Side-chain swaps in a nanobody against an alphaproteobacterial toxin

Target, a toxin from Alphaproteobacteria (possibly one domain of it): MKTAVLSPLAQSDLDDIWSHSVSEWGVRRTSNYVVAIRDAIAQLADTPLIAKDCGDIKPGHRKYGVGSHVVFFKVTPDGIDIVRILHQRMDAGRHLV

Starting binder, a 126-residue nanobody: QVQLQESGGGLVQAGGSLRLSCAASERGFGVEVMGWFRQGPGKEREFAAAISWSSGNTYYADSVKGRFTISRDNDKNTVYLQMNSLKPDDTAVYYCAAALFDDERYLSTEEFYAYWGQGTQVTVSS

The predicted pose of the binder on its target:
Amino acid sequence: MKTAVLSPLAQSDLDDIWSHSVSEWGVRRTSNYVVAIRDAIAQLADTPLIAKDCGDIKPGHRKYGVGSHVVFFKVTPDGIDIVRILHQRMDAGRHLV
Amino acid sequence: QVQLQESGGGLVQAGGSLRLSCAASERGFGVEVMGWFRQGPGKEREFAAAISWSSGNTYYADSVKGRFTISRDNDKNTVYLQMNSLKPDDTAVYYCAAALFDDERYLSTEEFYAYWGQGTQVTVSS
């Protein structure tokens, strides 16, 4: 069974996405967008190799784009650990832990 | 991914009680609120109750306050709606729903809830 685990920072990233997007787009569009992110994360837990290796930024990490955001994660024996969910314009080197 | 299944509906006389259950196939990451909506014959679907998964704080529509109690069992990934003092006006299909964020501004807004059950019928006879 493959699972995805969100780091505290990744959970905060999702909260920030909700807060900013609901004020811009309203609740319906924002809910659809966040569901798309969640669905992508579930897919990554099952098939992590669809994501690009980004070990040049941080060893052991992969990245996957969803909408205007990029999901950064590591593969684990039981699935994946979601490290961050950053806007595509953000400097990943500065924000990855 | 999150699938919700309601149970406990049925036929009951006015003044009676029922307890509805909603089992989640998995809690999933980020599910923060579970709620109940209902849709009576010829009516729009309306909010009944919600509970924050982490805090346990509860929220009720005015029409059900004091008669309905929402609760949760984290070990079973299940929420319950205890309905007491039932009235014919409580006749409806009751839907379980789950939201990914705990935002009090939108608890009664259907689009806030990302996942929905198929519904269970409650019929209150006079």
């Amino acid at each position: 069974m493959k699972t995805a685990v969100l780091s505290p920072l990744a959970q905060s990233d999702l909260d920030d996405i909700w807060s900013h997007s609901v004020s811009e787009w309203g609740v319906r569009r924002t809910s659809n967008y966040v569901v798309a992110i969640r669905d992508a994360i579930a897919q990554l837990a099952d098939t992590p190799l669809i994501a690009k290796d980004c070990g040049d930024i941080k060893p052991g990490h992969r990245k996957y784009g969803v909408g205007s955001h990029v999901v950064f994660f590591k593969v684990t024996p039981d699935g994946i650990d979601i490290v961050r969910i950053l806007h595509q314009r953000m400097d990943a080197g500065r924000h990855l832990v | 991914q999150v699938q919700l299944q309601e149970s406990g509906g049925g036929l009951v006389q006015a003044g009676g009680s029922l307890r509805l259950s909603c089992a989640a196939s998995e809690r999933g990451f980020g599910v923060e609120v579970m709620g109940w909506f209902r849709q009576g014959p010829g009516k729009e679907r309306e909010f009944a109750a919600a509970i924050s998964w982490s805090s346990g704080n509860t929220y009720y529509a005015d029409s059900v306050k004091g008669r309905f109690t929402i609760s949760r069992d984290n070990d079973k990934n299940t929420v319950y709606l205890q309905m007491n003092s039932l009235k014919p006006d409580d006749t409806a299909v009751y839907y379980c729903a789950a939201a990914l964020f705990d935002d009090e501004r939108y608890l009664s807004t259907e689009e806030f809830y990302a996942y929905w059950g198929q519904g269970t019928q409650v019929t209150v006879s006079s």

The site was a mostly helical face of the toxin. It included Leu14, Trp18, Val22, Val27, Val34 and Val35, bordered by charged residues such as Asp15, Arg28 and Arg38, with strand residues Ala4 and Leu6 to one side. The nanobody met it with its CDR1 and CDR3 loops. Numbering is sequential along each chain and follows no antibody scheme.

Nothing was measured at the bench: every structure was predicted, and every effect was judged from a model's rating of the interface. Each round made one swap in the incumbent, the best nanobody so far.

Round 1 made Y115W in CDR3, where the tyrosine had packed against the toxin's Arg38 and hydrogen-bonded to it. The variant was predicted to bind more tightly and became the incumbent. Tryptophan gave up the hydrogen bond but stayed against Arg38 and also reached the toxin's Val35. The wider nonpolar contact probably outweighed the lost bond.

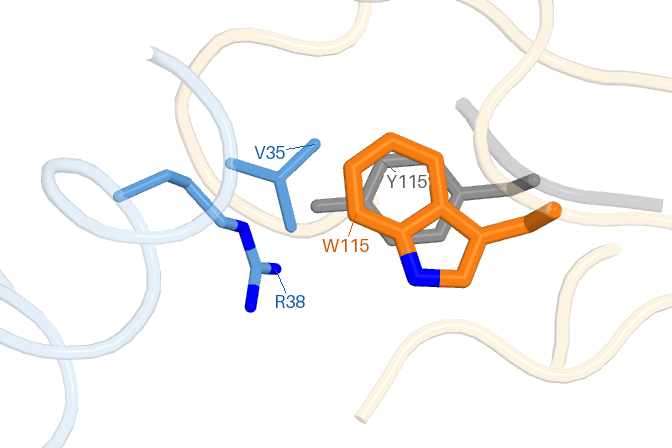
Y115W beside target Val35 and Arg38, with the old side chain in gray, the new one in orange and target residues in blue. Dashes in these pictures mark polar contacts in a single prediction; the text counts only contacts that most of the models share.

In round 2, Y106K replaced a CDR3 ring that lay against the toxin's Trp18, Val22 and Val27. It came out far behind in the prediction. The model could not place the variant with confidence, so no new contacts could be read. A flexible, charged lysine was presumably a poor cover for three hydrophobic side chains.

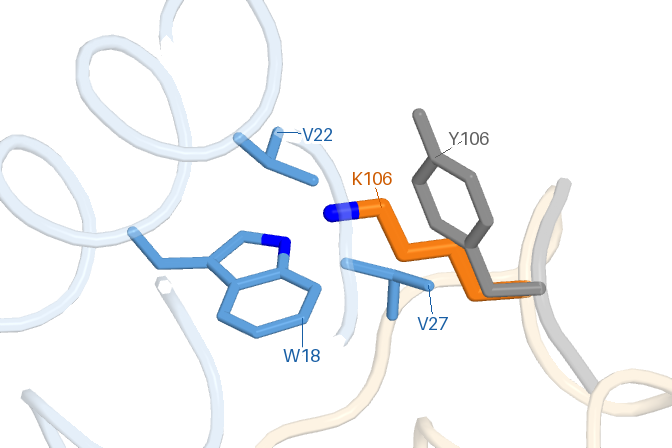
Y106K laid onto the earlier design's pose, with target Trp18, Val22 and Val27.

The swap in round 3 was F112R, at a CDR3 phenylalanine resting on the target's Trp18 and Val27. By the model, this nanobody was much less likely to bind. No reliable pose emerged here either. Arginine can stack on aromatic rings, but its charge was probably costly on so nonpolar a patch.

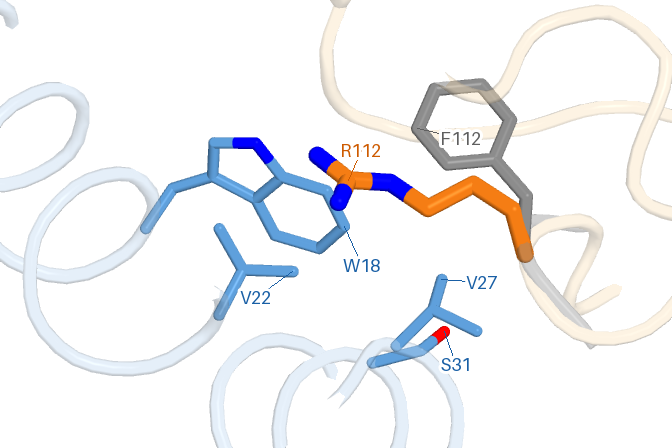
F112R laid onto the earlier design's pose, with target Trp18, Val22, Val27 and Ser31.

Round 4 tested F101M. This CDR3 phenylalanine had packed against the toxin's Leu14, Trp18 and Val34. The variant outperformed the incumbent in silico and replaced it. Methionine touched the same three residues, while the binder's Leu100 lost contact with target Val35. The contacts did not explain the gain, though a flexible hydrophobic chain may have fitted the space more comfortably than a rigid ring.

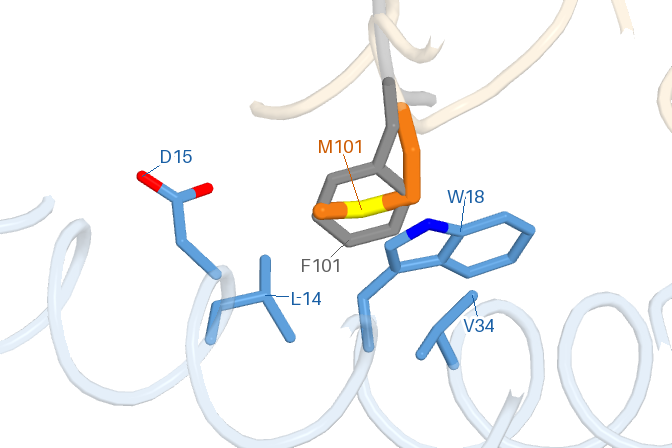
F101M with target Leu14, Asp15, Trp18 and Val34.

Round 5 moved to CDR1 with E26F, at a glutamate that formed a salt bridge with the toxin's Arg38. Predicted binding was about unchanged, and the incumbent stayed. The phenylalanine only grazed target Met1 and Arg38, while the binder's Arg27 picked up a salt bridge to target Asp46. One ion pair may have made up for the other.

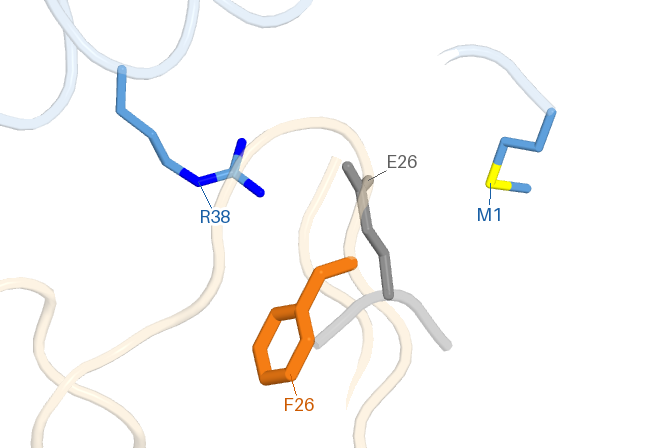
E26F with target Met1 and Arg38.

In round 6, F112W enlarged the binder ring that sat on the toxin's Trp18 and Val27. The result was far inferior by the score, and the model settled on no trustworthy arrangement of the complex. Tryptophan is also aromatic and largely nonpolar, so its bulk or shape seemed the likely problem.

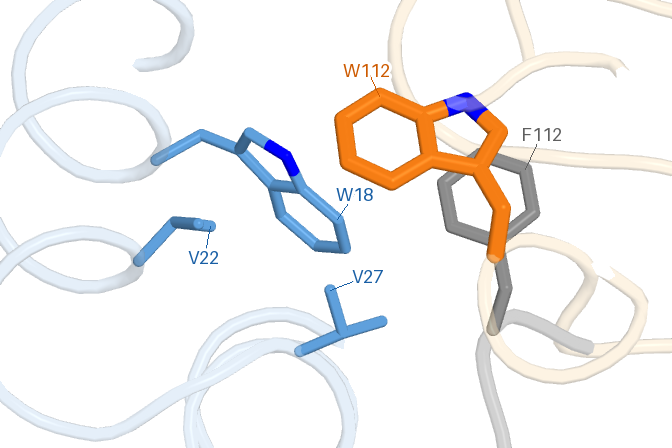
F112W with target Trp18, Val22 and Val27.

Round 7 introduced D103M in CDR3, where the aspartate both hydrogen-bonded to the toxin's Trp18 and packed against it. This variant was predicted to bind far more weakly. Methionine touched target Asp15 and Trp18 but lost the hydrogen bond. Elsewhere, binder Met101 left target Val34 and binder Phe112 left target Val27, although binder Leu100 and Glu111 gained contacts with target Val35 and Val27, respectively. The bond may have helped hold the loop in position.

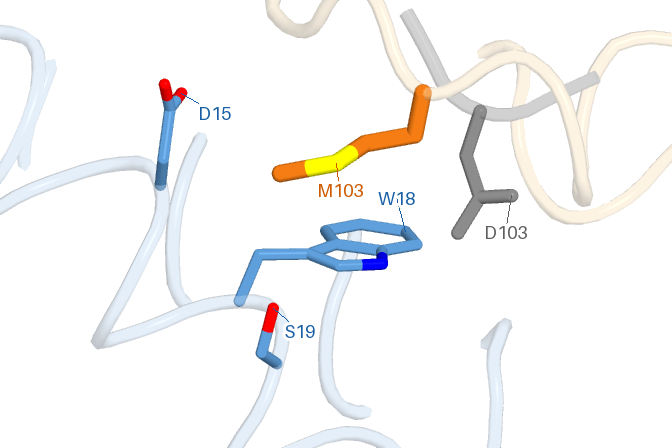
D103M with target Asp15, Trp18 and Ser19.

Round 8 tried Y106I on the tyrosine spanning the target's Trp18, Val22 and Val27. It underperformed badly in silico. Isoleucine reached only Val27 of the three. The binder's Met101, Phe112 and Trp115 also came off target Val34, Val27 and Arg38, respectively, while its Leu100 gained target Val35. Taken with the lysine result, this suggested that the position needed the reach and flat face of a ring, beyond simple hydrophobicity.

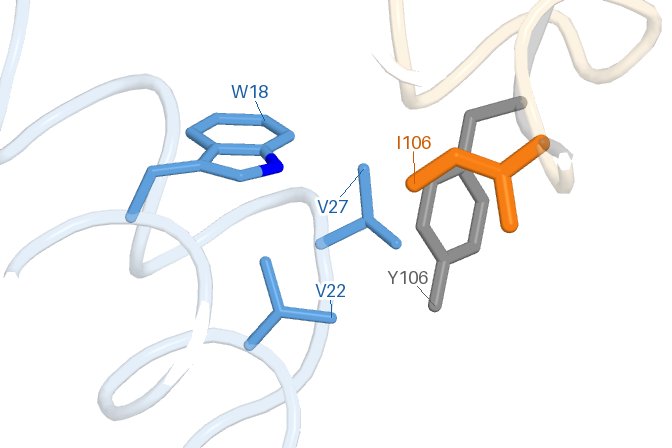
Y106I with target Trp18, Val22 and Val27.

L100P, in round 9, changed a CDR3 leucine that packed on the toxin's Val34 and Arg38. The prediction put it about level with the incumbent, which was kept. Proline touched target Ser31, Val34 and Val35, and its backbone hydrogen-bonded to Arg38. In the binder's CDR1, Phe29 reached target Ala4, Gly30 made a backbone hydrogen bond to target Arg38, and Glu32 formed a salt bridge with that same arginine. Binder Trp115, however, lost its packing on it. The added contacts brought no net benefit, but a second nonpolar residue appeared acceptable here.

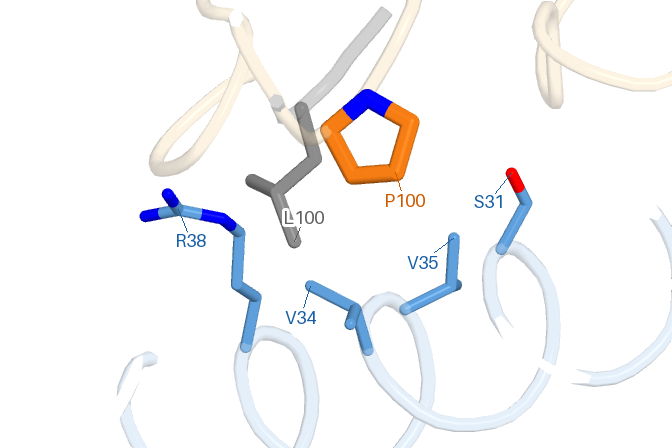
L100P with target Ser31, Val34, Val35 and Arg38.

Round 10 made D103F, at the aspartate that touched and hydrogen-bonded to the toxin's Trp18. By the model, the variant was less likely to bind. Like methionine, phenylalanine packed on target Asp15 and Trp18 without the bond, and binder Met101 again lost target Val34. Binder Leu100 and Glu111 made the same gains as in round 7. The setback was smaller this time, but both results suggested that nonpolar contact could not stand in for the aspartate's hydrogen bond.

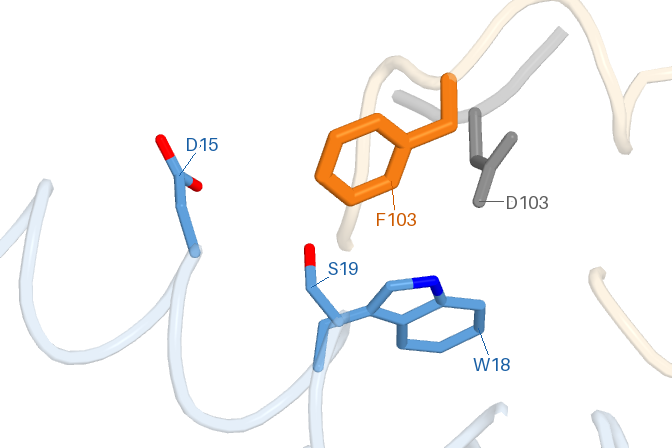
D103F with target Asp15, Trp18 and Ser19.

In round 11, F29V was applied to a CDR1 phenylalanine that packed against the toxin's Leu6, Arg38 and Ile41. It came out behind in the prediction. Valine made a backbone hydrogen bond to Arg38 but none of the ring's packing, and a contact gained between binder Leu100 and target Val35 did not compensate. The side chain was probably too short to reach this second hydrophobic patch.

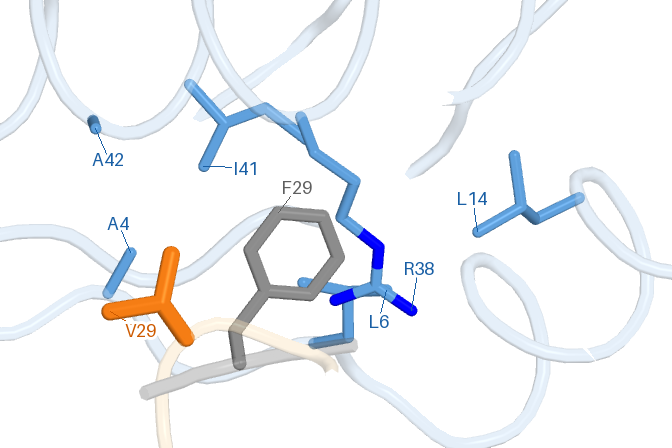
F29V with target Ala4, Leu6, Leu14, Arg38, Ile41 and Ala42.

Round 12 tested E32G, at a CDR1 glutamate with no consistent contact with the toxin. The variant was superior by the score and became the incumbent, carrying Y115W and F101M along. Glycine made no lasting contact either, so the interface offered no direct explanation. Extra backbone freedom or the removal of a charge may have helped the loops settle.

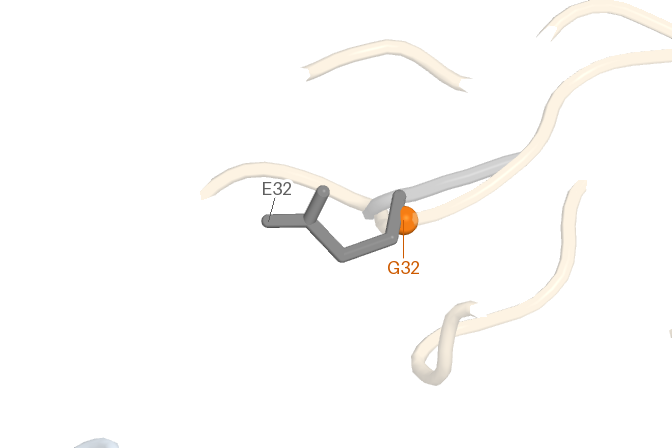
E32G, with no target residue near enough to be drawn.

The swap in round 13 was L100R, at the leucine lying on the target's Val34 and Arg38. Predicted binding was much weaker. The new arginine still touched both residues, but it brought a positive charge close to that of target Arg38. Repulsion probably contributed, as did placing a charge against a valine.

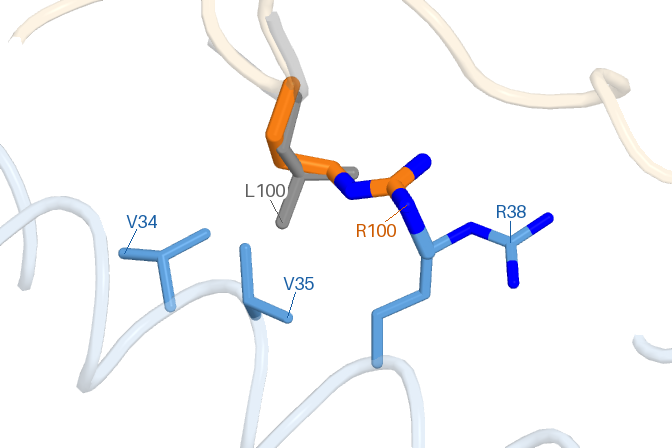
L100R with target Val34, Val35 and Arg38.

Round 14, F112Y, added a hydroxyl to the binder ring on the toxin's Trp18 and Val27. The two versions performed about equally in silico, so phenylalanine was retained. Tyrosine kept both contacts. At target Arg38, the binder's Arg27 gained a backbone hydrogen bond and its Glu26 lost the salt bridge. The position seemed to accept a hydroxyl when the ring itself stayed the same.

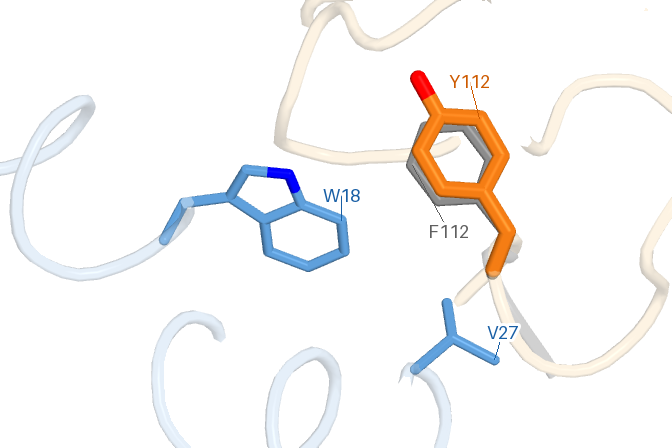
F112Y with target Trp18 and Val27.

Round 15 repeated F112W, now in the incumbent carrying Gly32, where Phe112 still rested on target Trp18 and Val27. The variant fell far behind in the prediction. This time a pose could be read, and tryptophan touched both residues. The contacts alone did not account for the drop, but two such results pointed to a poor fit for the larger ring.

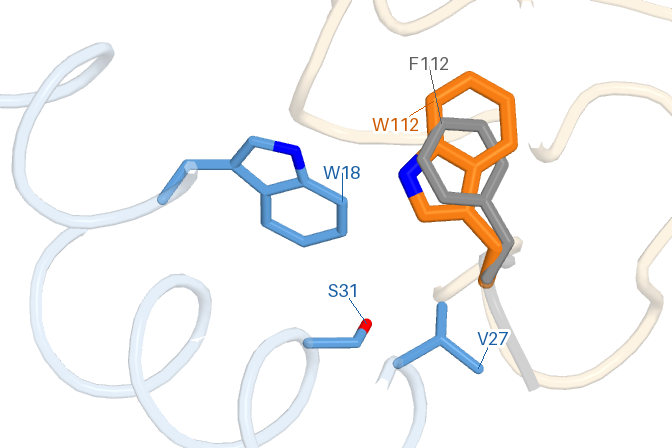
F112W with target Trp18, Val27 and Ser31.

In round 16, R27Q replaced a CDR1 arginine that leaned on the toxin's Met1. By the model, binding was about as likely as before, and the swap was not adopted. Glutamine traded that contact for a backbone hydrogen bond to target Arg38, which suggested that little depended on this side chain.

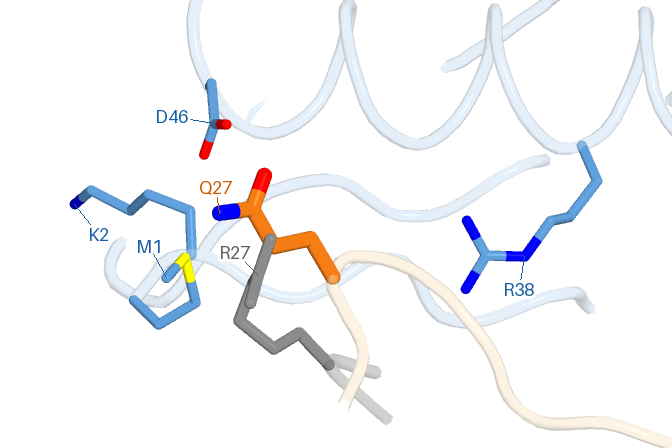
R27Q with target Met1, Lys2, Arg38 and Asp46.

Round 17 made G28S, at a CDR1 glycine that only brushed the toxin's Thr3 and Ala4. The score could hardly separate the variant from the incumbent, which remained in place. Serine came lightly against those two residues and target Arg38 and Ala42. There seemed to be room for a small side chain but little for it to grip.

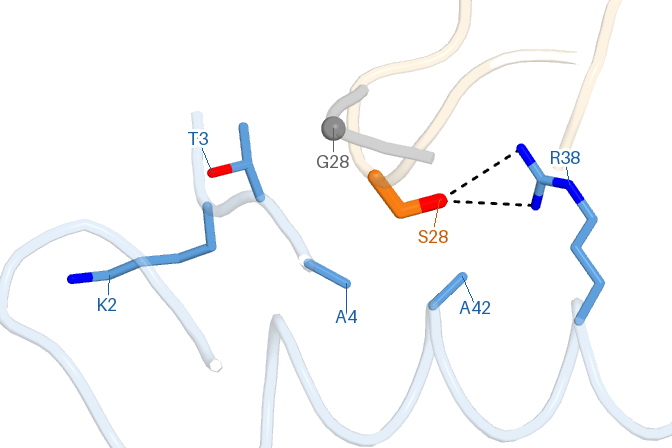
G28S with target Lys2, Thr3, Ala4, Arg38 and Ala42.

Round 18 tried L100D on the leucine against the target's Val34 and Arg38. The variant was predicted to bind much more weakly. Aspartate kept both contacts and formed a salt bridge with Arg38, but binder Glu26 lost its own bridge to that arginine and binder Trp115 lost target Val35. With both charges faring badly and proline tolerated, the position most likely needed to be nonpolar. A new ion pair may not have repaid the cost of stripping water from a carboxylate.

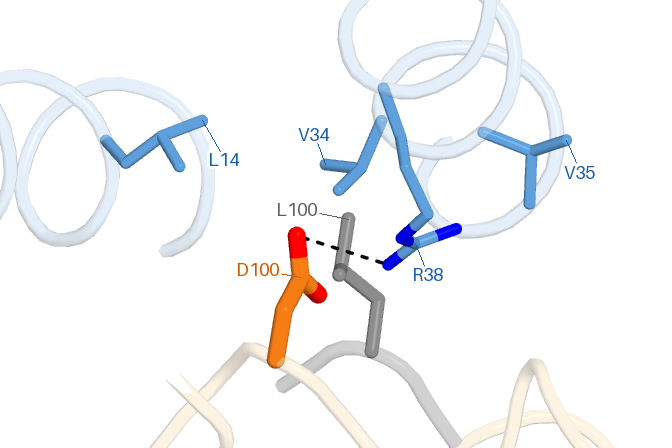
L100D with target Leu14, Val34, Val35 and Arg38.

F112V, in round 19, shortened the binder side chain lying on the toxin's Trp18 and Val27. It underperformed by a wide margin in silico. Valine still touched both, but binder Tyr106 lost target Trp18 and binder Glu26 lost its salt bridge to target Arg38. A six-membered ring, the feature shared by the two residues that suited this position, may have both filled the space and supported Tyr106.

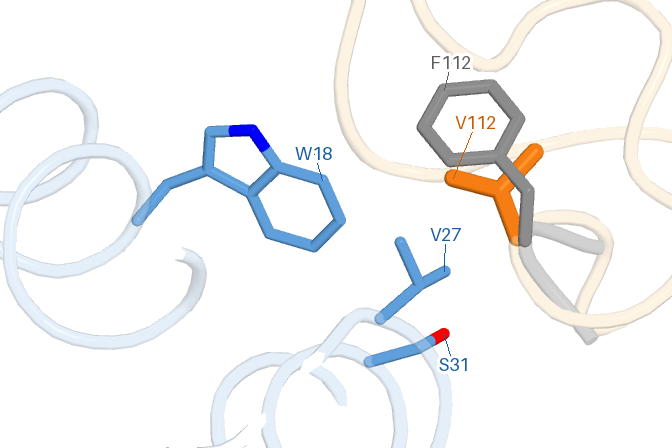
F112V with target Trp18, Val27 and Ser31.

The best design overall was the incumbent from round 12, carrying Y115W, F101M and E32G. It came out far ahead of the starting nanobody in the prediction, and its interface was modelled with confidence.

Final binder: QVQLQESGGGLVQAGGSLRLSCAASERGFGVGVMGWFRQGPGKEREFAAAISWSSGNTYYADSVKGRFTISRDNDKNTVYLQMNSLKPDDTAVYYCAAALMDDERYLSTEEFYAWWGQGTQVTVSS

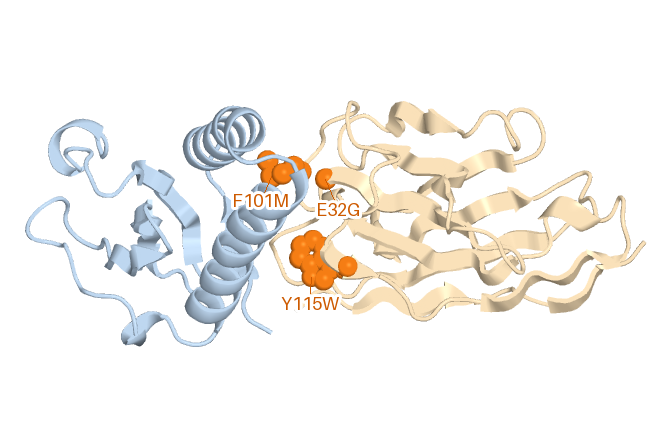
The whole final complex, with the target in pale blue, the binder in pale orange and the side chains that differ from the start as orange spheres.

The predictions favored a binder that covered the toxin's Trp18 and the nearby valines with well-fitted CDR3 side chains. That meant tyrosine at binder position 106 over target Trp18, Val22 and Val27, phenylalanine or tyrosine at 112, and methionine at 101 against target Leu14, Trp18 and Val34. Binder position 103 did best as an aspartate hydrogen-bonded to target Trp18.

Around the toxin's Arg38, the model preferred nonpolar packing: tryptophan at binder position 115, leucine or proline at 100, and phenylalanine at 29, which also reached target Leu6. Glycine was favored over glutamate at binder position 32 for no clear structural reason, while 26, 27 and 28 each tolerated the one swap tried.

The changes to avoid, by these predictions, were a charge at binder positions 100, 106 or 112, a small branched residue in place of the rings at 29, 106 or 112, tryptophan at 112, and a bulky nonpolar residue at 103.